Researcher: The target is a glutathione transferase from Mycosphaerellales, or possibly one domain of it. The site is a helical, largely hydrophobic surface with a few polar and charged residues.

The target sequence: MSAAALLPITSTFALPLSIYHIFLQVRVSFKRIASRTSLEASSKPQSEKNDDPLLAAFRAQSNFTENVPLALILAGAVELNGGSKTVLTAALSALVVFRIAHAEYGLMAKGYGGKGRPIGFFGTAGVIVGLAAYGAWLARGN

The starting minibinder, 77 residues long: GVREAAKDYITKLYERYKDDEDGDYKFVGDVAVVLTVMKIAKDSPEIQKALEKALKKAEENGDDLKVSAIKLILAAA

Structure prediction before any mutation:
């Protein structure tokens, strides 16, 4: 049963996004272990320590999980409704870049708000809203 | 350096997909995977070791495209 691939573009970009998701989760686990072994005076009982490397890693992972599954659902809807291959490819490749920028050049960067944080945030929001609007438009054109 | 490795990879990737109807998204998707792996390999000696092993296997198989991708990732790490 090998029909032409369903959602070939969404599935193609799900791979790098899933790899990065696992990396973000693993990094949180390693930061937790390191935090416990470093014996820091302001260690874990107060997880509100905002300059904590563990908190930064956790926020990077959480922000990804809050946004990327929604973006993939919306991309899938667009693709199922016959959306442009060019638009999907551009949107999903931009999403990869925005997520890496948000986490690595924003939240994990030294000093508040590496430039990647606002770029990644607004870029991701643009992808999500754009895909939602396009998908809704395509659904009406049936 | 990294620039030469990137040029080599992009050239081989273009040749791989230039005649493929679905080449546009396959090309960009493969680049996205390489970019993601470059990012996670940068600070992981374990991943770098696994990539060196994969490089030798790709060389044994004559898979020039995979060889160029792994060389780029390792050059950037």
């Amino acid at each position: 049963m090998s029909a032409a691939a369903l959602l070939p573009i969404t599935s193609t970009f799900a791979l790098p996004l899933s790899i990065y998701h696992i990396f973000l989760q693993v990094r949180v686990s390693f930061k937790r272990i390191a935090s416990r072994t470093s014996l820091e005076a302001s260690s874990k009982p107060q997880s509100e320590k905002n300059d904590d490397p563990l908190l930064a890693a956790f926020r990077a992972q959480s922000n990804f999980t809050e946004n990327v599954p929604l973006a993939l659902i919306l991309a899938g809807a667009v693709e199922l409704n016959g959306g442009s291959k060019t638009v999907l490819t551009a949107a999903l490749s931009a999403l990869v870049v925005f997520r890496i920028a948000h986490a690595e050049y924003g939240l994990m960067a030294k000093g508040y708000g590496g430039k990647g944080r606002p770029i990644g945030f607004f870029g991701t929001a643009g992808v999500i809203v754009g895909l939602a609007a396009y998908g809704a438009w395509l659904a009406r054109g049936n | 350096g990294v620039r030469e490795a990137a040029k080599d990879y992009i050239t081989k990737l273009y040749e791989r997909y230039k005649d493929d109807e679905d080449g546009d998204y396959k090309f960009v998707g493969d680049v996205a995977v390489v970019l993601t792996v470059m990012k996670i390999a940068k600070d992981s000696p374990e991943i770098q070791k696994a990539l060196e092993k994969a490089l030798k296997k790709a060389e044994e198989n004559g898979d020039d495209l995979k060889v160029s991708a792994i060389k780029l990732i390792l050059a950037a790490a």

Modeller: Every structure and every effect on binding discussed here is computed, not measured. The binder lays its second helix along the site, from its Tyr25 beside target Pro8 to its Ile40 beside target Phe23.

Researcher: Each round compares a binder substitution with the incumbent, the best design so far. Would Thr36Leu be a step backward?

Modeller: No, the prediction is more like standing still, so the start remains the incumbent. Threonine rests against target Ile19 and Tyr20. Leucine keeps Tyr20 and exchanges Ile19 for Pro16 and Ile100, apparently an even trade.

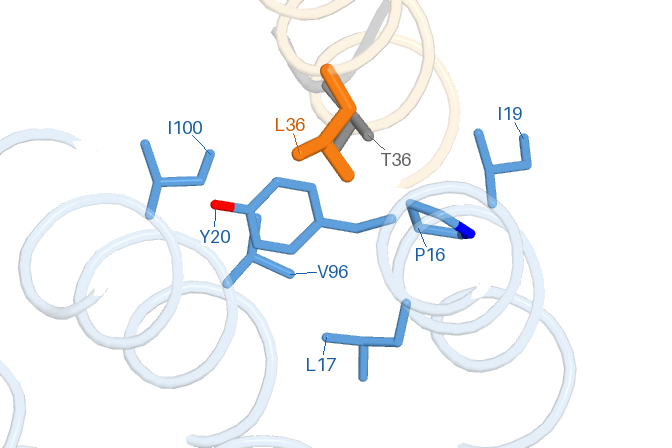
Thr36Leu, with the old side chain gray, the new one orange and target residues blue, including Pro16, Ile19, Tyr20 and Ile100. In every panel, a dashed line is a polar contact in that particular model; some don't hold up in repeat predictions, and the text doesn't count them.

Researcher: How would you classify Val33Thr: affinity-enhancing, affinity-reducing or neutral?

Modeller: Affinity-enhancing, as modelled, and it becomes the incumbent. Valine sits against target Leu15 and Pro16, while the similarly sized but more polar threonine only grazes those and Ile19. Binder Ile40 gains contact with target Tyr20, which may contribute, though the local contacts don't explain the gain.

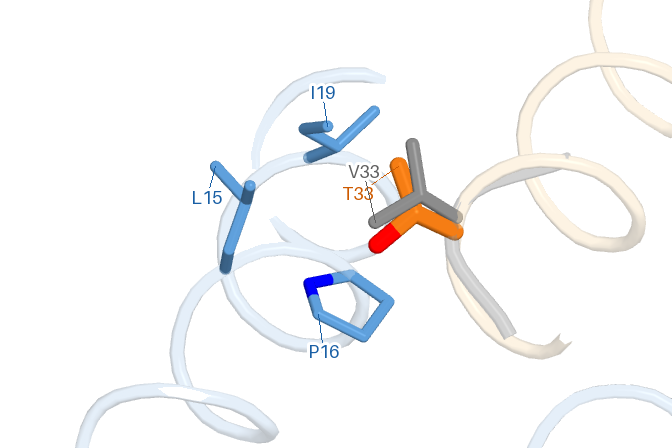
Val33Thr beside target Leu15, Pro16 and Ile19.

Researcher: Is Asp22Asn expected to increase affinity?

Modeller: No, a decrease is expected. This loop aspartate forms a salt bridge with target Lys85. Asparagine still makes a hydrogen bond there but is neutral, which suggests the charge matters.

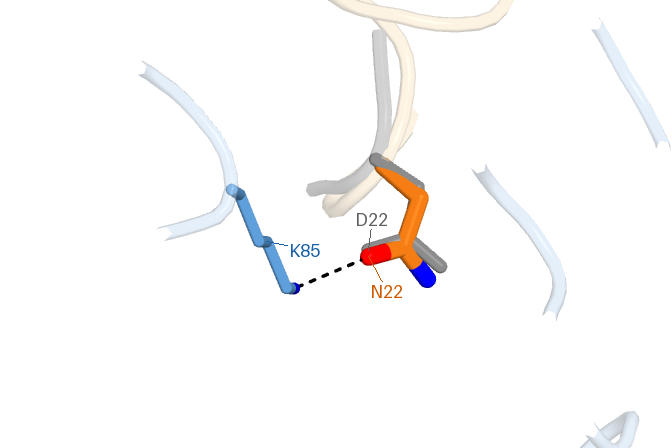
Asp22Asn beside target Lys85.

Researcher: Would Tyr25Lys set the binder back?

Modeller: Yes, predicted binding worsens sharply. Tyrosine lies against target Pro8, Ile9, Thr12 and Thr89, whereas the variant cannot be placed reliably. A flexible, charged chain is probably a poor replacement for the broad ring.

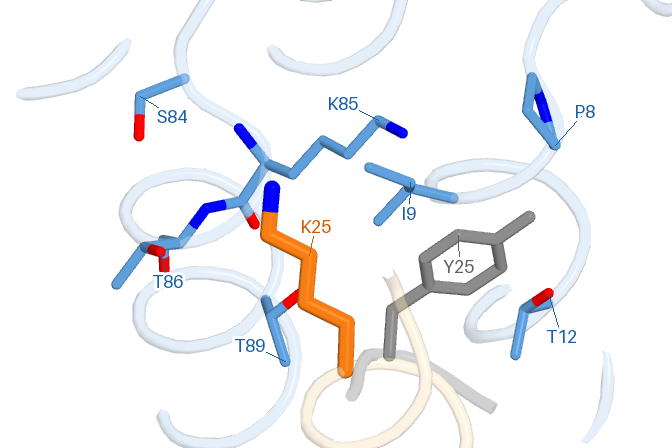
Tyr25Lys laid onto the incumbent's pose, near target Pro8, Ile9, Thr12 and Thr89.

Researcher: Which class does Asp22Ala fall into?

Modeller: Affinity-reducing, by prediction. Alanine's methyl group cannot form the salt bridge to target Lys85, a likely cause, although the variant's position on the target is uncertain.

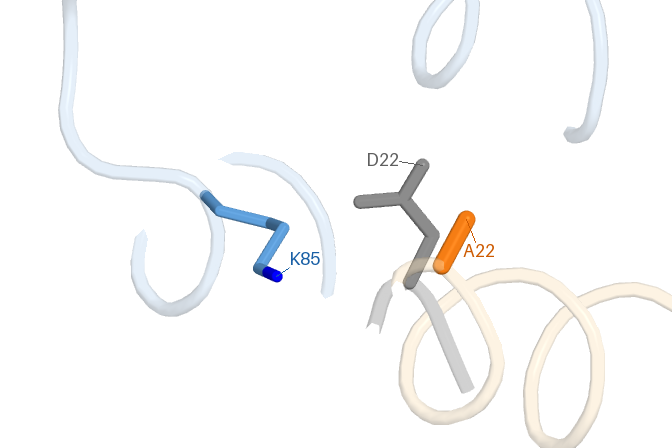
Asp22Ala with target Lys85.

Researcher: Should we expect higher affinity from Ala32Arg?

Modeller: No, a large decrease is expected. In the incumbent, alanine tucks against target Phe13 and Val96. Arginine yields no trustworthy arrangement, and is presumably too long and too polar for that spot.

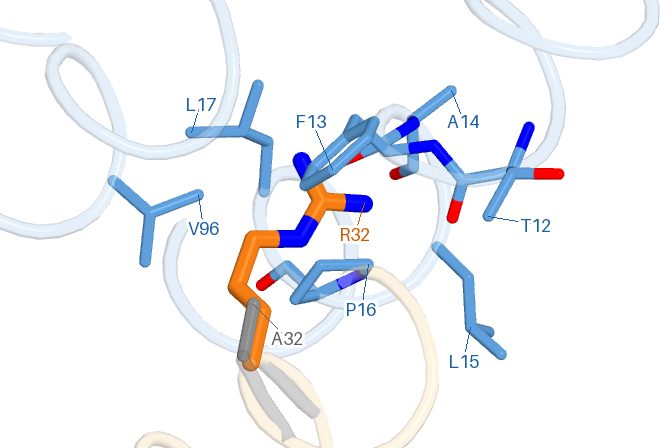
Ala32Arg overlaid on the incumbent's pose, near target Phe13, Pro16 and Val96.

Researcher: Would Thr36Arg be a step backward?

Modeller: Yes, a long one in modelled binding. The incumbent's threonine meets target Pro16 and Tyr20, while the variant's placement is unresolved. Since leucine was tolerated earlier, arginine's charge or extra reach may be the trouble.

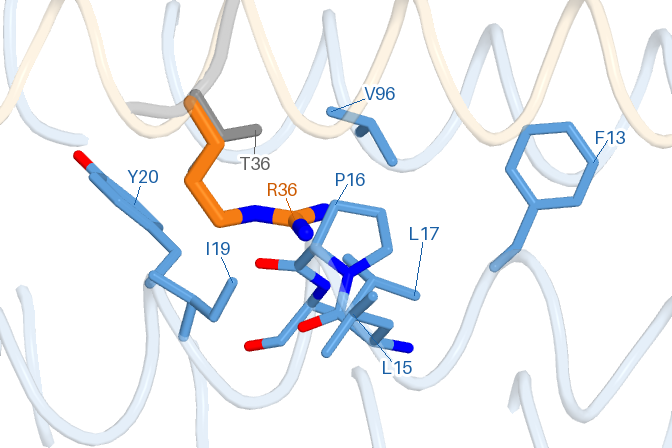
Thr36Arg laid onto the incumbent's pose, near target Pro16, Ile19 and Tyr20.

Researcher: Is Gly29Asp enhancing, reducing or neutral?

Modeller: Strongly affinity-reducing, as computed. Glycine just brushes target Thr12 and Phe13, and its lack of a side chain may let the helix approach closely. Aspartate would add bulk and charge there, and no dependable complex emerges.

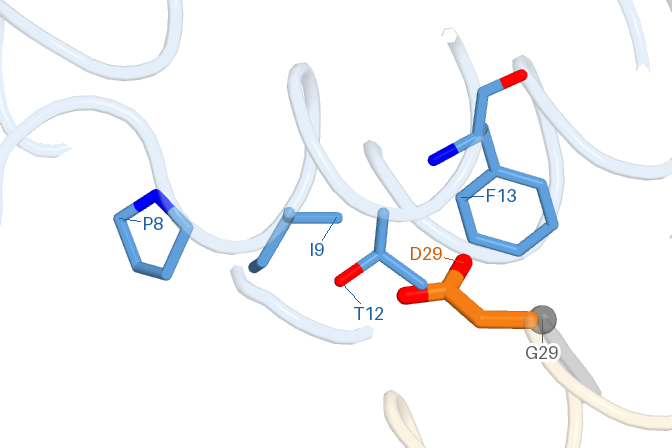
Gly29Asp overlaid on the incumbent's pose, near target Pro8, Ile9, Thr12 and Phe13.

Researcher: Is Gly29Leu expected to raise affinity?

Modeller: No, a steep fall is expected, again without a clear placement. Leucine is uncharged, so lack of room beside target Thr12 and Phe13 would account for both results better than charge does.

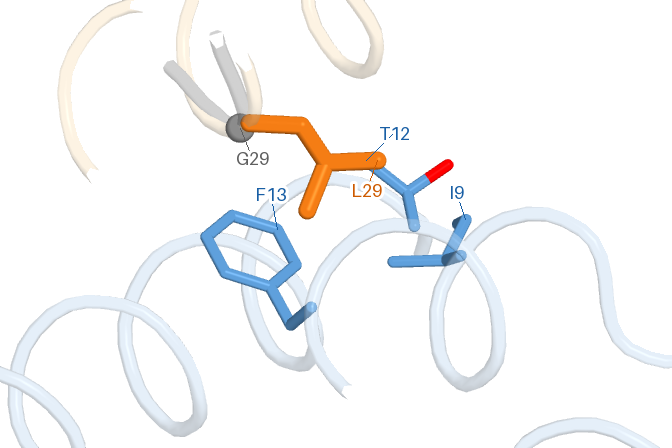
Gly29Leu laid onto the incumbent's pose, near target Ile9, Thr12 and Phe13.

Researcher: Would Tyr25Val lose ground?

Modeller: Yes, predicted binding worsens. Valine is hydrophobic but probably too short to cover target Pro8, Ile9, Thr12 and Thr89 as tyrosine does. Its own contacts remain uncertain.

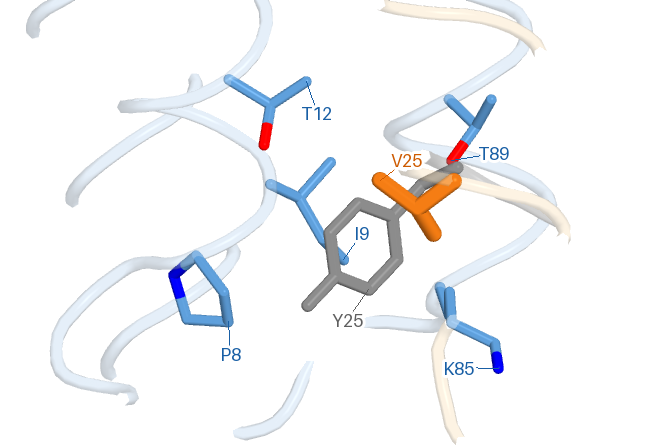
Tyr25Val with target Pro8, Ile9, Thr12 and Thr89.

Researcher: How does Val28Phe classify?

Modeller: Affinity-enhancing in the prediction, so it joins Thr33 in the incumbent. Valine contacts target Phe13 and Thr89, but phenylalanine keeps only Thr89. Elsewhere, binder Lys39 trades a hydrogen bond to target Tyr105 for a salt bridge with Glu104, and binder Ile40 loses target Tyr20. These mixed changes offer no clear explanation.

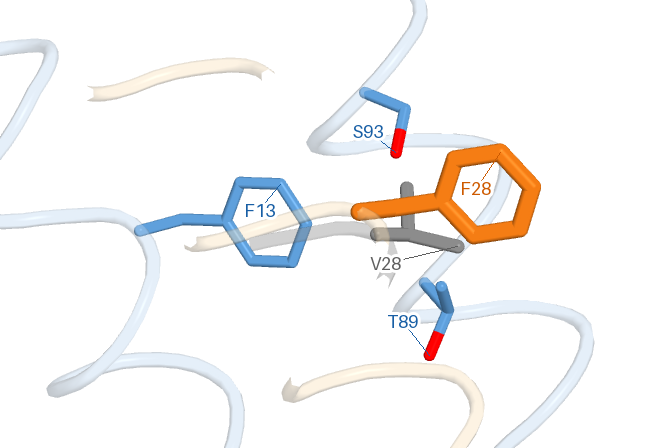
Val28Phe beside target Phe13, Thr89 and Ser93.

Researcher: Is an increase in affinity expected from Ala32Asp?

Modeller: No, a large drop is expected. Alanine now nestles against target Pro16 and Val96, and the variant has no reliable fit. Burying a carboxylate is costly, and with arginine also faring badly, this spot seems to need something small and nonpolar.

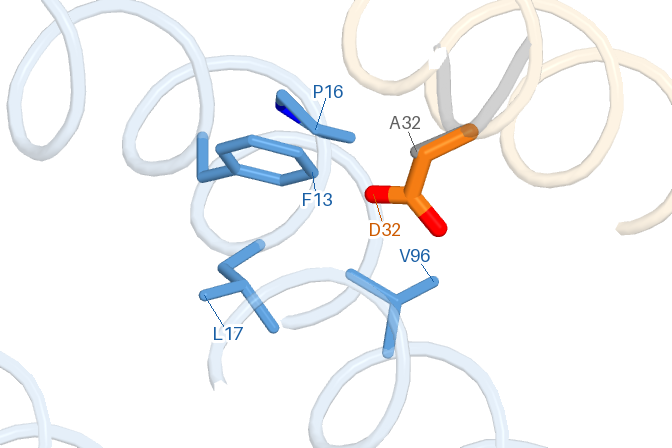
Ala32Asp overlaid on the incumbent's pose, near target Phe13, Pro16, Leu17 and Val96.

Researcher: Would Asp22Gln be a step backward?

Modeller: Yes, computed binding weakens. The salt bridge to target Lys85 gives way to a glancing contact, and a new contact between binder Lys39 and target Ile100 apparently doesn't compensate. Like asparagine and alanine, glutamine lacks the negative charge.

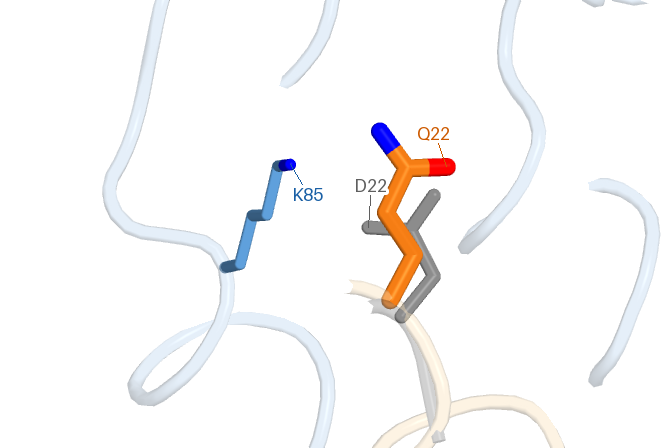
Asp22Gln next to target Lys85.

Researcher: Where would you place the reversion Thr33Val?

Modeller: Neutral for predicted affinity, so Thr33 stays. Valine restores closer packing with target Leu15 and Pro16, while binder Thr36 loses its contact with that proline. Threonine's earlier advantage may depend on the surrounding sequence, which now includes Phe28.

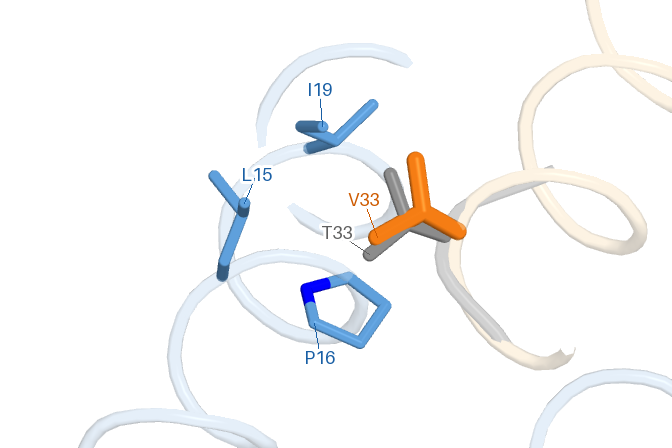
Thr33Val beside target Leu15, Pro16 and Ile19.

Researcher: Is Lys39Thr expected to increase affinity?

Modeller: Yes, a large increase is expected, making this the incumbent. Lysine lies against target Phe23 and Glu104, forming a salt bridge with the latter. Threonine gives up the bridge and sits against Ile100 and Glu104. Binder Leu35 also gains target Ile100, while binder Ile40 loses target Ile19. The shorter side chain may seat the helix better, outweighing the lost charge pair.

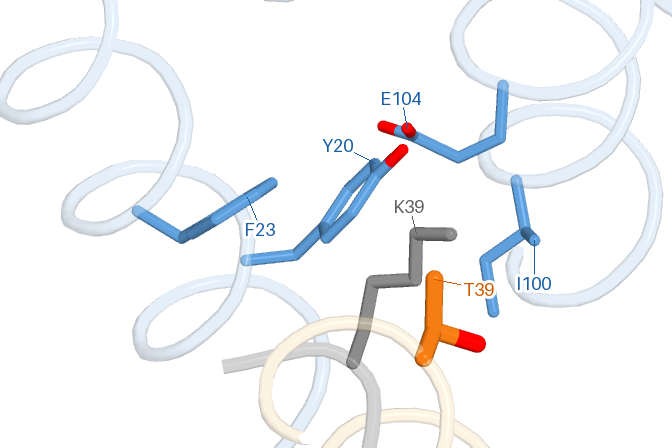
Lys39Thr among target Tyr20, Phe23, Ile100 and Glu104.

Researcher: Would Phe28Thr be a setback?

Modeller: Yes, modelled binding worsens. Threonine keeps target Thr89 and adds Phe13, the same partners valine had. Both smaller residues trail phenylalanine, so its bulk may help, though the contacts don't show how.

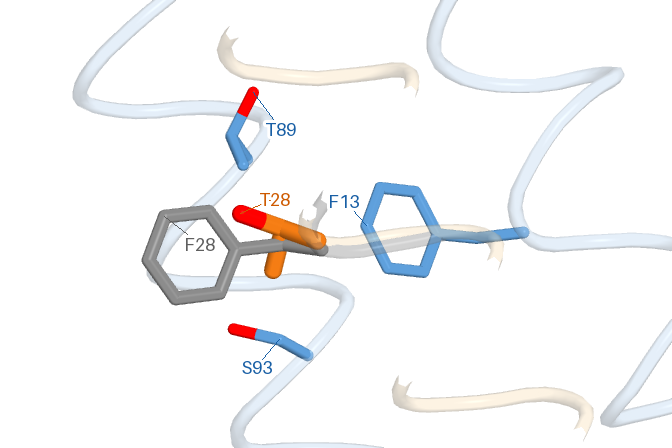
Phe28Thr beside target Phe13, Thr89 and Ser93.

Researcher: How would you classify Gly29Ile?

Modeller: Strongly affinity-reducing, by prediction. Glycine's light touch on target Thr12 and Phe13 gives way to an uncertain placement. Like aspartate and leucine, branched isoleucine probably has no room.

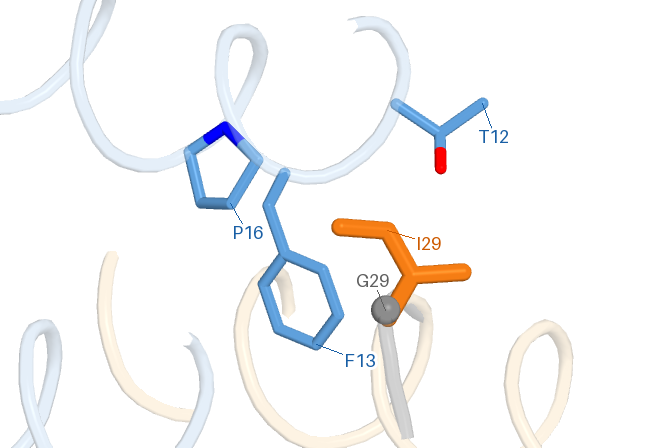
Gly29Ile with target Thr12, Phe13 and Pro16.

Researcher: Which design is best overall?

Modeller: Val28Phe/Val33Thr/Lys39Thr, which is predicted to bind far better than the start, with a confidently modelled interface.

Its sequence: GVREAAKDYITKLYERYKDDEDGDYKFFGDVATVLTVMTIAKDSPEIQKALEKALKKAEENGDDLKVSAIKLILAAA

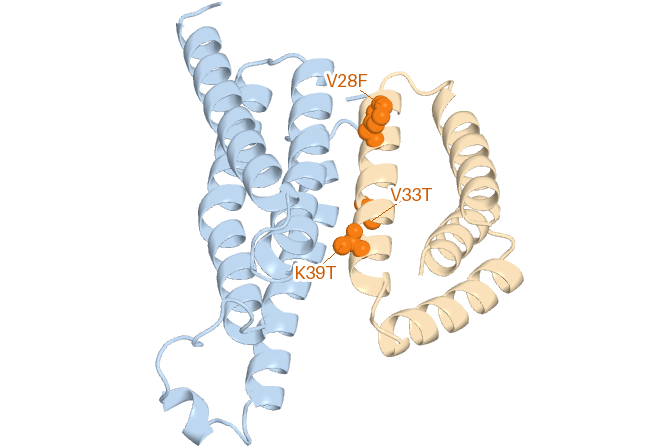
The final complex, with the target pale blue, the binder pale orange and the Val28Phe/Val33Thr/Lys39Thr side chains as orange spheres.

Researcher: What does this target want from a binder?

Modeller: The predictions favor a closely seated helix with a mostly uncharged face, preceded by a negative charge at binder position 22 to pair with target Lys85. They favor aromatic rings at 25, over target Pro8, Ile9, Thr12 and Thr89, and at 28, against Thr89. The middle of that face does best small, with glycine at 29 and alanine at 32, the latter facing target Phe13, Pro16 and Val96.

Farther along, binder Leu35 meets target Ile100, while binder Thr36 and Ile40 together cover target Pro16, Ile19, Tyr20 and Phe23. Threonine is much preferred to lysine at binder position 39. Position 36 also accepts leucine, and threonine at 33 matches or beats valine. The changes to avoid, by these predictions, are neutralizing 22, removing the ring at 25 or 28, adding bulk at 29 and placing a charge at 32 or arginine at 36.